User: What are the target and the starting design, and how do they sit together?

Reply: The target is a YpeB-like protein with protease inhibitory function, possibly one domain of it. All structures and outcomes here are computed predictions, unchecked by experiment.

User: These are the sequences.

Target: MKRTMLYRLIATLFVASAILFPGNAAAQVTLACAKRVDIVAFLGDHLSEKLSAVGKLDQSTIVEIYAAESGNWTLLMSDISGRSCIILSGDSWESIPVLPKA

Starting nanobody: QVQLQESGGGLVQAGGSLRLSCAASRSLSYFTPVNWYRQPPGMQRELVATIRLFVEPTYADSVKGRFTISRDRARNTVYLQMNSLKPEDTGVYYCNAQPLGVGRRPGAVYWGQGTQVTVSS

A model of the two together, with the target as the first chain:
Amino acid sequence: MKRTMLYRLIATLFVASAILFPGNAAAQVTLACAKRVDIVAFLGDHLSEKLSAVGKLDQSTIVEIYAAESGNWTLLMSDISGRSCIILSGDSWESIPVLPKA
Amino acid sequence: QVQLQESGGGLVQAGGSLRLSCAASRSLSYFTPVNWYRQPPGMQRELVATIRLFVEPTYADSVKGRFTISRDRARNTVYLQMNSLKPEDTGVYYCNAQPLGVGRRPGAVYWGQGTQVTVSS
Repeated sequence: MKRTMLYRLIATLFVASAILFPGNAAAQVTLACAKRVDIVAFLGDHLSEKLSAVGKLDQSTIVEIYAAESGNWTLLMSDISGRSCIILSGDSWESIPVLPKA
Repeated sequence: QVQLQESGGGLVQAGGSLRLSCAASRSLSYFTPVNWYRQPPGMQRELVATIRLFVEPTYADSVKGRFTISRDRARNTVYLQMNSLKPEDTGVYYCNAQPLGVGRRPGAVYWGQGTQVTVSS
């Protein structure tokens, strides 16, 4: 009982330590943002990612997908002022053919 | 899976220097921020230094001017250069790294196993 309680307390402290940093993780999470030209250069030069897809959110904002041949990808949100933020990244990017129009 | 491994800890006299390394099993260009934490004996883990893409590194007040965090892309490693070490710097040093993008896995953070730093008087 003593050793089992200590083990559970140690495990709880590790989990609680990760959870007890919510002020830094949750309240102070900042996106990686910079001038679009700088982010695009970083994606190309360091991650080998090239523009793969673009979508329009509104008159001042677009979403861009950059992907590498490795399947690694990054989603940007870019505004009309030339500033972009990295929103998502992942691996195993696959393009699916668009169905023919009727 | 990402594995982080710290190294470079050891015993050093006060006023000395050490350089810690945080090596990753995948390119560190896929991670921001990368942090160094330390846990002094019998105390809570505390943030020491942070390196982020596109902005200058930040430091805890207790280490400003003495510690420098840097990135070596060729070696896929983040360093913590610790100069003018004090007994108060004694503890286990951990690195952690967060994947690019906030939505990939909310709260996902990868931790190393830690490296012991002991500063003697």

Reply: Numbering is sequential along each chain, with no antibody scheme. The binder's CDR1 Tyr30 rests on target Leu47 and hydrogen-bonds to target Asn72. In CDR2, Leu53 and Phe54 cover target Phe42, while Arg52 hydrogen-bonds to target Thr30. Framework Arg73 leans on target His46. CDR3 follows the target strand from Ile86 to Ser89, and its Arg104 pairs with target Asp91.

User: How do tyrosines in place of Arg26 in CDR1 and Phe54 in CDR2 change affinity?

Reply: They probably lower it, and no reliable pose emerges. Arg26 only grazes the target, but Phe54 fills a greasy patch of target Ala32, Ala34, Ile39 and Phe42. An added hydroxyl may fit poorly there, though neither mutation is tested alone.

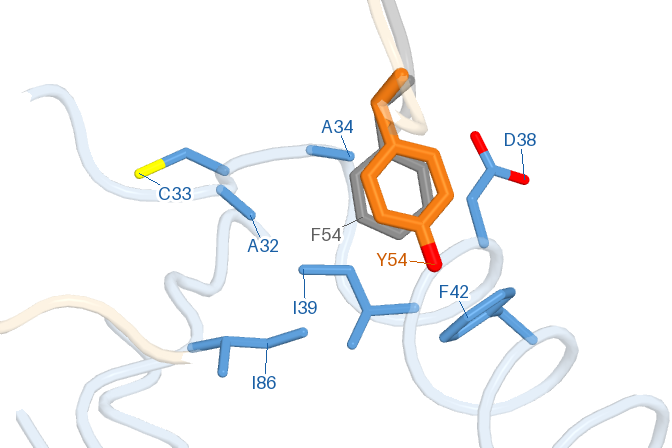
Tyrosine in place of Phe54, overlaid on the earlier pose near target Ile39 and Phe42, with the old side chain gray, the new orange and target residues blue. The close-ups each come from a single predicted structure, whose polar contacts are dashed; some don't hold up in repeat predictions, and the text doesn't count them.

User: Are asparagine in place of Ser29 in CDR1 and valine in place of Gly101 in CDR3 expected to increase affinity?

Reply: No real change is expected. Both turn glancing contact into packing, Asn29 on target Phe42, His46 and Leu47, and Val101 on target Ile87 and Leu88. CDR3, however, loses backbone hydrogen bonds to target Ile87 and Ser89, perhaps cancelling the gain. The starting design stays.

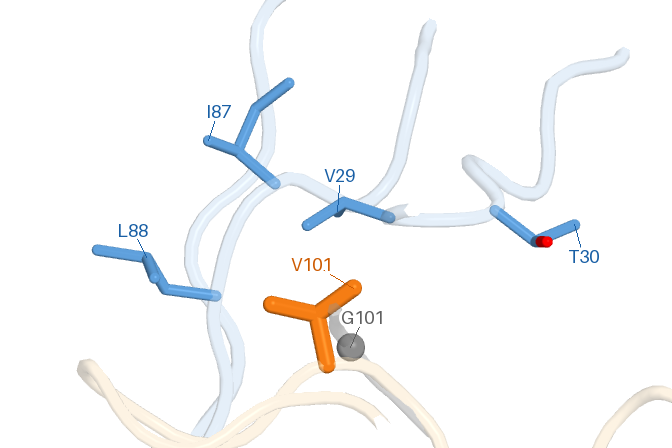
Valine in place of Gly101 near target Ile87 and Leu88, with the old binder overlaid on the new pose.

User: What do lysine in place of Tyr30 and asparagine in place of Thr32, both in CDR1, do to affinity?

Reply: They raise predicted affinity, making this the running best. Lys30 keeps tyrosine's contact with target Leu47 but trades the bond to target Asn72 for bonds to target Ser89 and the Gly90 backbone. Its long stem and terminal amine plausibly suit this partly greasy, partly polar spot. Asn32, like threonine, only brushes target Ala32.

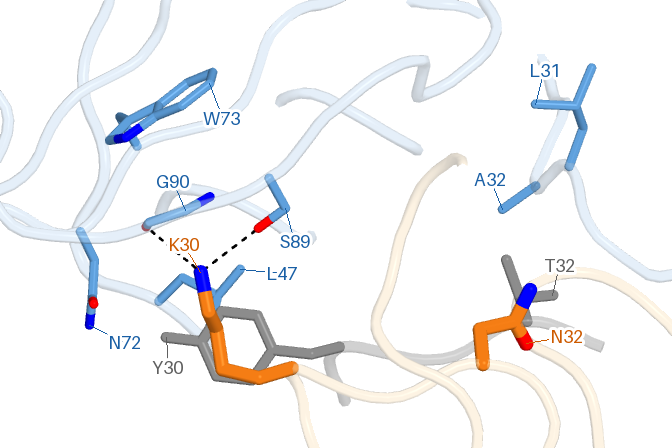
Lysine in place of Tyr30 and asparagine in place of Thr32, with target Ala32, Leu47, Ser89 and Gly90.

User: Is the effect of isoleucine in place of Pro33 in CDR1 and proline in place of Gly103 in CDR3 positive, negative or null?

Reply: Positive, as predicted, and both carry forward. Neither old residue holds a steady contact, whereas Ile33 packs against target Thr30 and Pro103 against target Val29. Binder Asn32 also settles onto target Ala32 and bonds to the target's Thr30 backbone. Together, the mutations seem to secure this target loop.

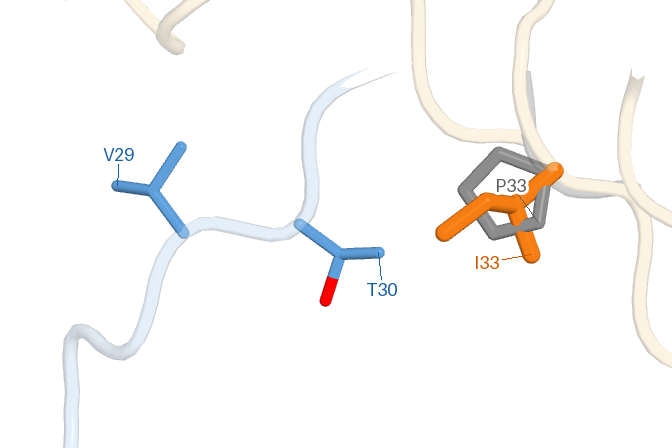
Isoleucine in place of Pro33, beside target Val29 and Thr30.

User: Do aspartate in place of Asn32 and valine in place of Ile33 impair binding?

Reply: Yes, predicted binding weakens, so both are dropped. Aspartate lacks asparagine's side-chain hydrogen-bond donor, which may explain the lost bond to the target's Thr30 backbone. The shorter valine loses steady contact. Binder Arg52 moves onto target Thr30, apparently without compensating.

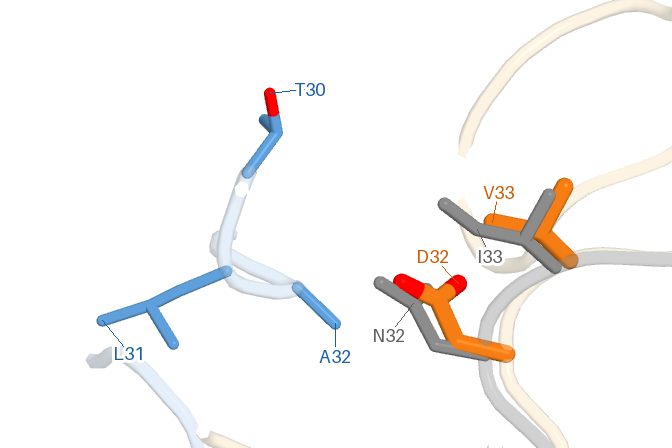
Aspartate in place of Asn32 and valine in place of Ile33, near target Thr30 and Ala32.

User: Would a design with isoleucine in place of Ser29 and valine in place of Arg52 bind less well than the running best?

Reply: Yes, far less well by prediction, with no dependable pose. Ser29 now lies against target Phe42 and Leu47, where a branched side chain might crowd. Arg52 only skims target Thr30, so its contacts offer little explanation.

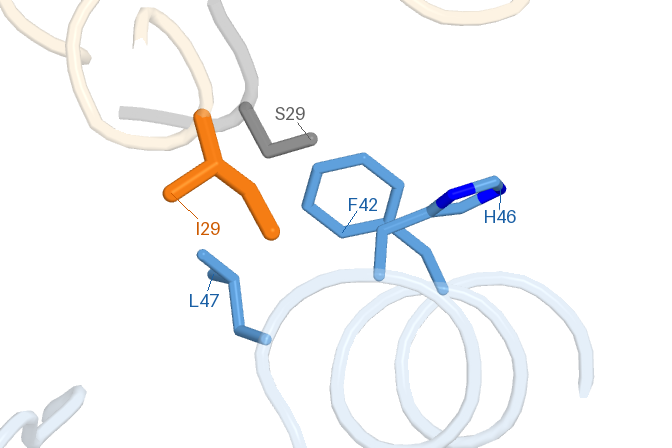
Isoleucine in place of Ser29, overlaid on the earlier pose near target Phe42 and Leu47.

User: How do phenylalanine in place of Arg52 and serine in place of Gly101 change affinity?

Reply: They probably lower it sharply, and the pose becomes uncertain. Both old residues make only faint contact, Arg52 with target Thr30 and Gly101 mainly with the target strand, so contacts don't explain this. Arg52 is replaced in two successive large losses, but never alone.

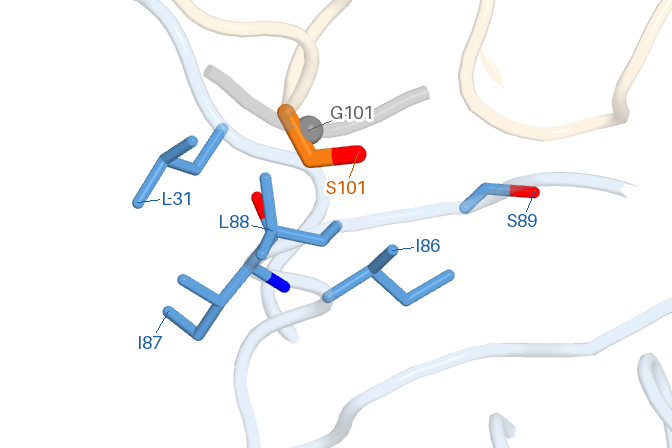
Serine in place of Gly101, overlaid on the earlier pose near target Ile87 and Leu88.

User: Are arginine in place of Lys30 and proline in place of Gly101 expected to increase affinity?

Reply: No, it is expected to hold steady, and neither is kept. Arg30 gives up lysine's contacts for a salt bridge with target Glu49. Pro101 packs on target Val29, Ile87 and Leu88 and bonds backbone to backbone with target Ser89, while binder Val102 loses its backbone bond to target Ile87. The exchanges may balance.

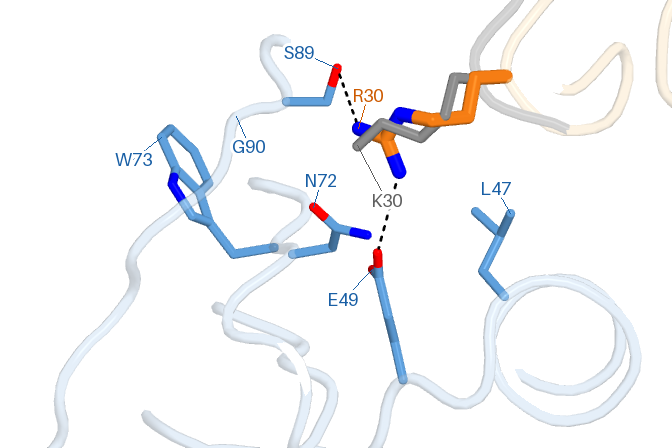
Arginine in place of Lys30, with target Leu47, Glu49 and Ser89.

User: What do proline in place of Gly101 and threonine in place of Val102 do to affinity?

Reply: They raise it in the prediction, giving a new running best. Pro101 again meets target Val29 and pairs with the target's Ser89 backbone. Thr102 loses valine's bond to target Ile87, but binder Pro103 now rests on target Trp73. Proline may stiffen CDR3 in a useful shape, although its benefit is not isolated.

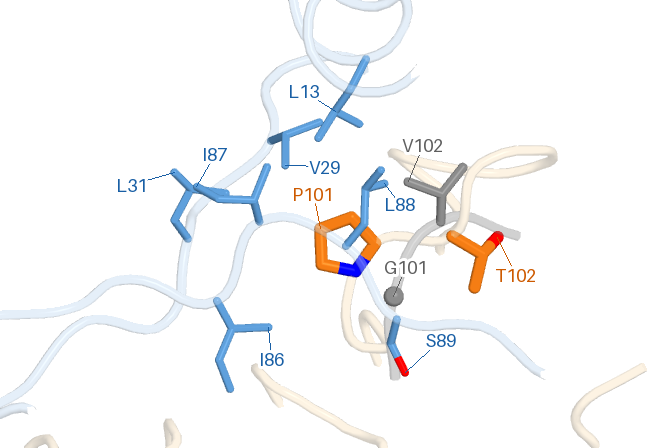
Proline in place of Gly101 and threonine in place of Val102, with target Val29, Ile87 and Ser89.

User: Is the effect of histidine in place of Leu100 and alanine in place of Pro103, both in CDR3, positive, negative or null?

Reply: Strongly negative, by prediction. The more polar His100 keeps leucine's contact with target Ile86 but not Ser89. Ala103 loses target Trp73, an aromatic surface that suits proline's ring. Binder Lys30 also loses its bond to target Ser89.

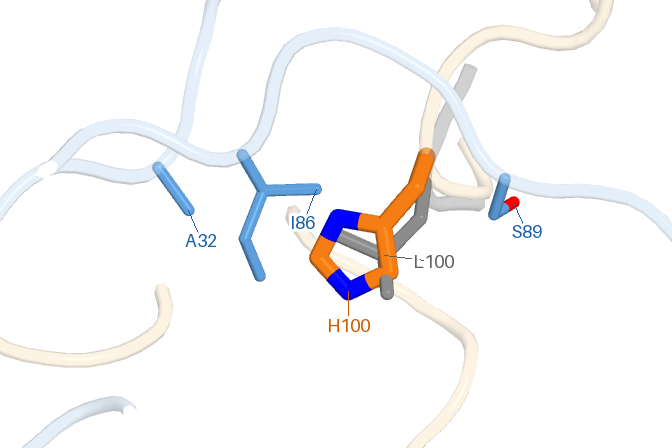
Histidine in place of Leu100, near target Ile86 and Ser89.

User: Do tyrosine in place of Ser29 and lysine in place of Leu53 impair binding?

Reply: Yes, predicted binding suffers badly, with no trustworthy pose. Leu53 covers target Ala32 and Phe42, a nonpolar surface likely to disfavor a charge. Tyrosine may also be too bulky where serine meets target Leu47.

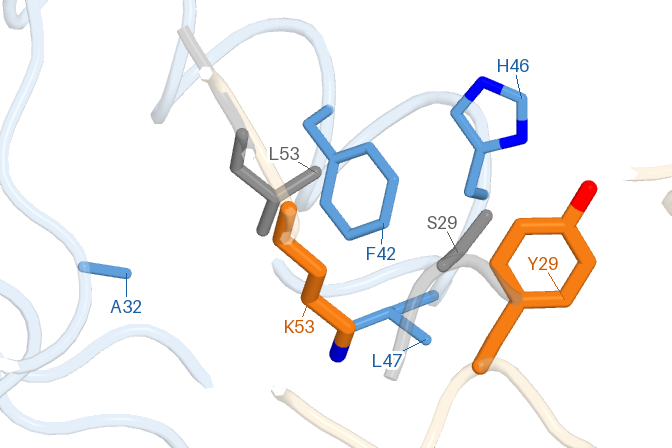
Lysine in place of Leu53 and tyrosine in place of Ser29, overlaid on the earlier pose near target Phe42 and Leu47.

User: Would glutamate in place of Ile33 and leucine in place of Phe54 give a design that binds less well than the running best?

Reply: Yes, much less well is the prediction. Glu33 only grazes target Thr30, where isoleucine packs. Leu54 retains target Ala34, Ile39 and Phe42 but loses Ala32. Both mutations remove nonpolar surface, which plausibly loosens the fit.

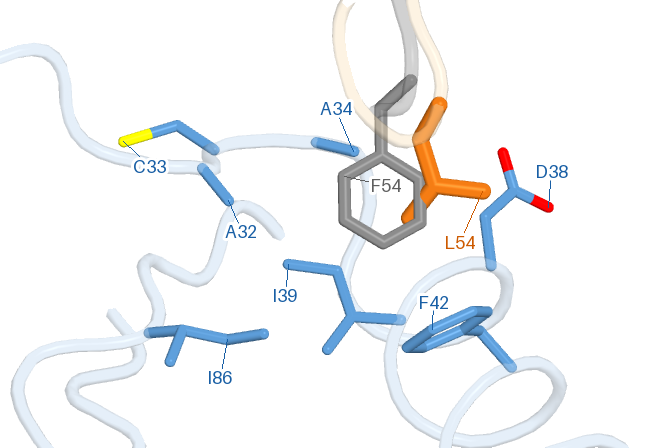
Leucine in place of Phe54, among target Ala32, Ala34, Ile39 and Phe42.

User: How do histidine in place of Lys30 and alanine in place of Pro103 change affinity?

Reply: They probably lower it. His30 touches target Leu47 but lacks lysine's bond to target Ser89, perhaps for want of reach. Ala103 again forfeits target Trp73.

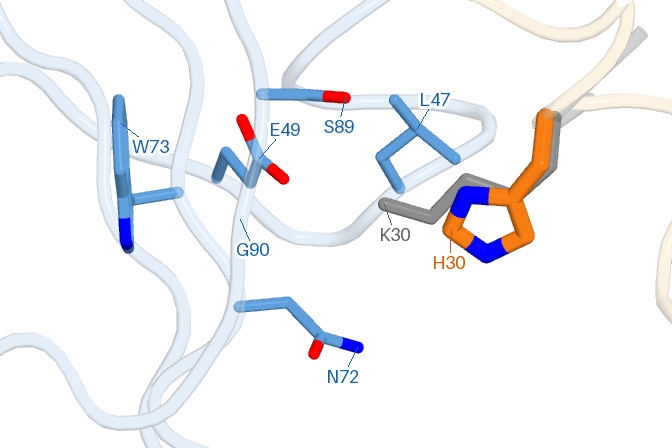
Histidine in place of Lys30, near target Leu47 and Ser89.

User: Are glutamine in place of Phe54 and arginine in place of Leu100 expected to increase affinity?

Reply: No, a large decrease is expected, and no convincing pose remains. Phe54 packs around target Ile39 and Phe42, and Leu100 on target Ile86. Polar or charged groups would probably be costly to bury at either spot.

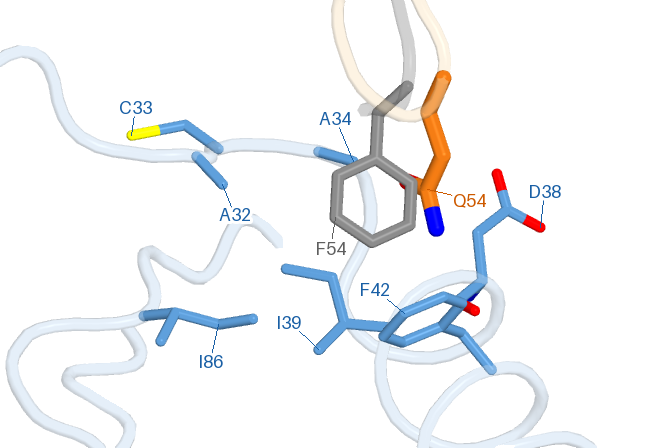
Glutamine in place of Phe54, overlaid on the earlier pose near target Ile39 and Phe42.

User: What do asparagine in place of Leu53 and arginine in place of Thr102 do to affinity?

Reply: They lower predicted affinity greatly and leave the pose unresolved. Asparagine, like lysine earlier, puts a polar group where leucine covers target Ala32 and Phe42. Thr102 only brushes target Leu88 and Ser89, so arginine's share is unclear.

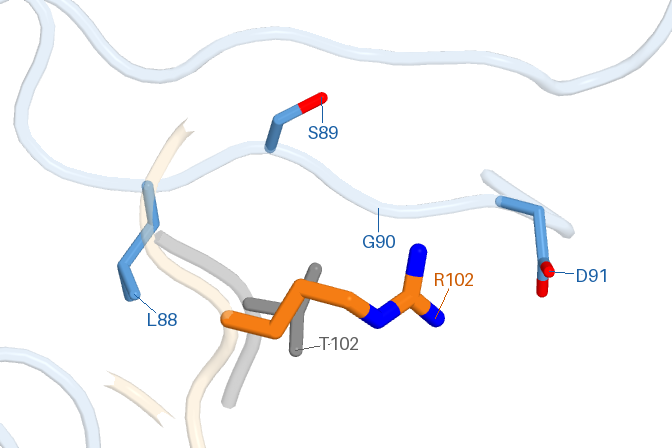
Arginine in place of Thr102, overlaid on the earlier pose near target Leu88 and Ser89.

User: Is the effect of threonine in place of Asn32 and glycine in place of Pro103 positive, negative or null?

Reply: Markedly negative, as modelled. Thr32 loses asparagine's hold on target Thr30 and Ala32. Gly103 leaves target Trp73 and may make CDR3 floppier. Extra contacts from binder Pro101 to the target strand do not rescue the design.

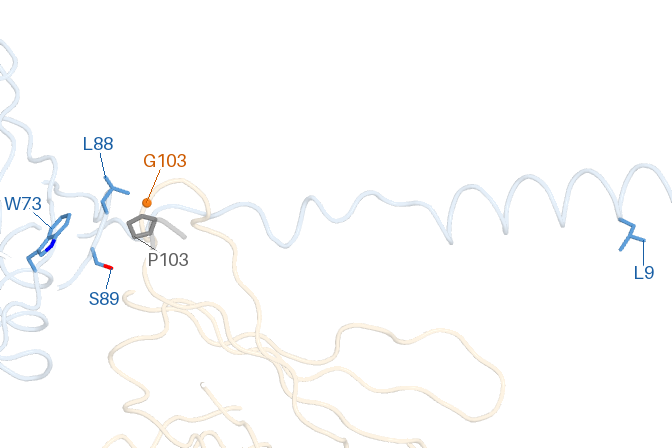
Glycine in place of Pro103, near target Trp73 and Leu88.

User: Do alanine in place of Ser29 and phenylalanine in place of Leu100 impair binding?

Reply: No, predicted binding improves, and both are kept. Ala29 preserves serine's contact with target Leu47. Phe100 retains target Ile86 and Ser89 and also reaches Phe42, so its larger ring plausibly bridges the target's strand and helix. Binder Lys30 regains its bond to the target's Gly90 backbone.

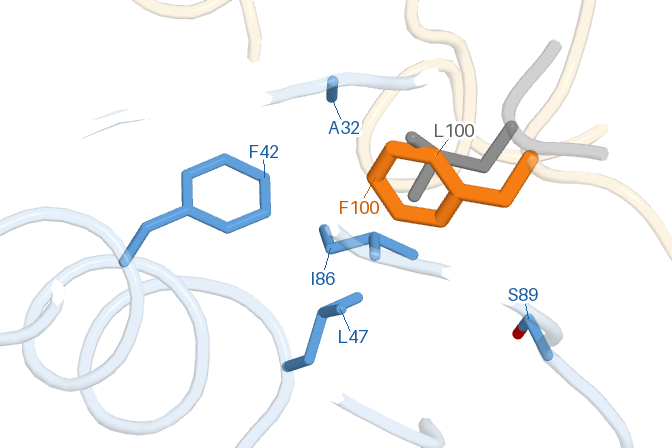
Phenylalanine in place of Leu100, with target Phe42, Ile86 and Ser89.

User: Which design is best overall?

Reply: That one, with a confidently modelled interface and far better predicted binding than the start.

Final nanobody: QVQLQESGGGLVQAGGSLRLSCAASRSLAKFNIVNWYRQPPGMQRELVATIRLFVEPTYADSVKGRFTISRDRARNTVYLQMNSLKPEDTGVYYCNAQPFPTPRRPGAVYWGQGTQVTVSS

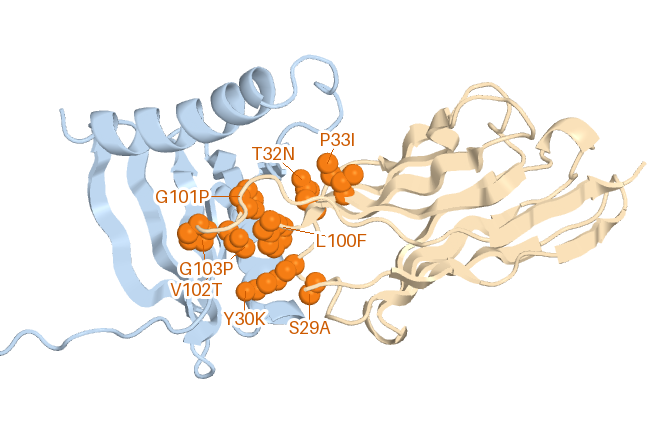
The final complex, with the target pale blue, the binder pale orange and side chains that differ from the start as orange spheres.

User: What does this target want from a binder?

Reply: The predictions favor a nonpolar core around target Phe42, formed by binder Leu53, Phe54 and Phe100. Around it, they favor a small residue at binder position 29, Lys30 reaching target Ser89 and Gly90, and Asn32 and Ile33 holding target Thr30. In CDR3, they favor Pro101 pairing with the target's Ser89 backbone and Pro103 resting on target Trp73.

They disfavor polar or charged side chains in the core, tyrosine or isoleucine at binder position 29, and replacing Pro103 or, less explicably, Arg52. Because the mutations come in pairs, each single-position preference remains an inference.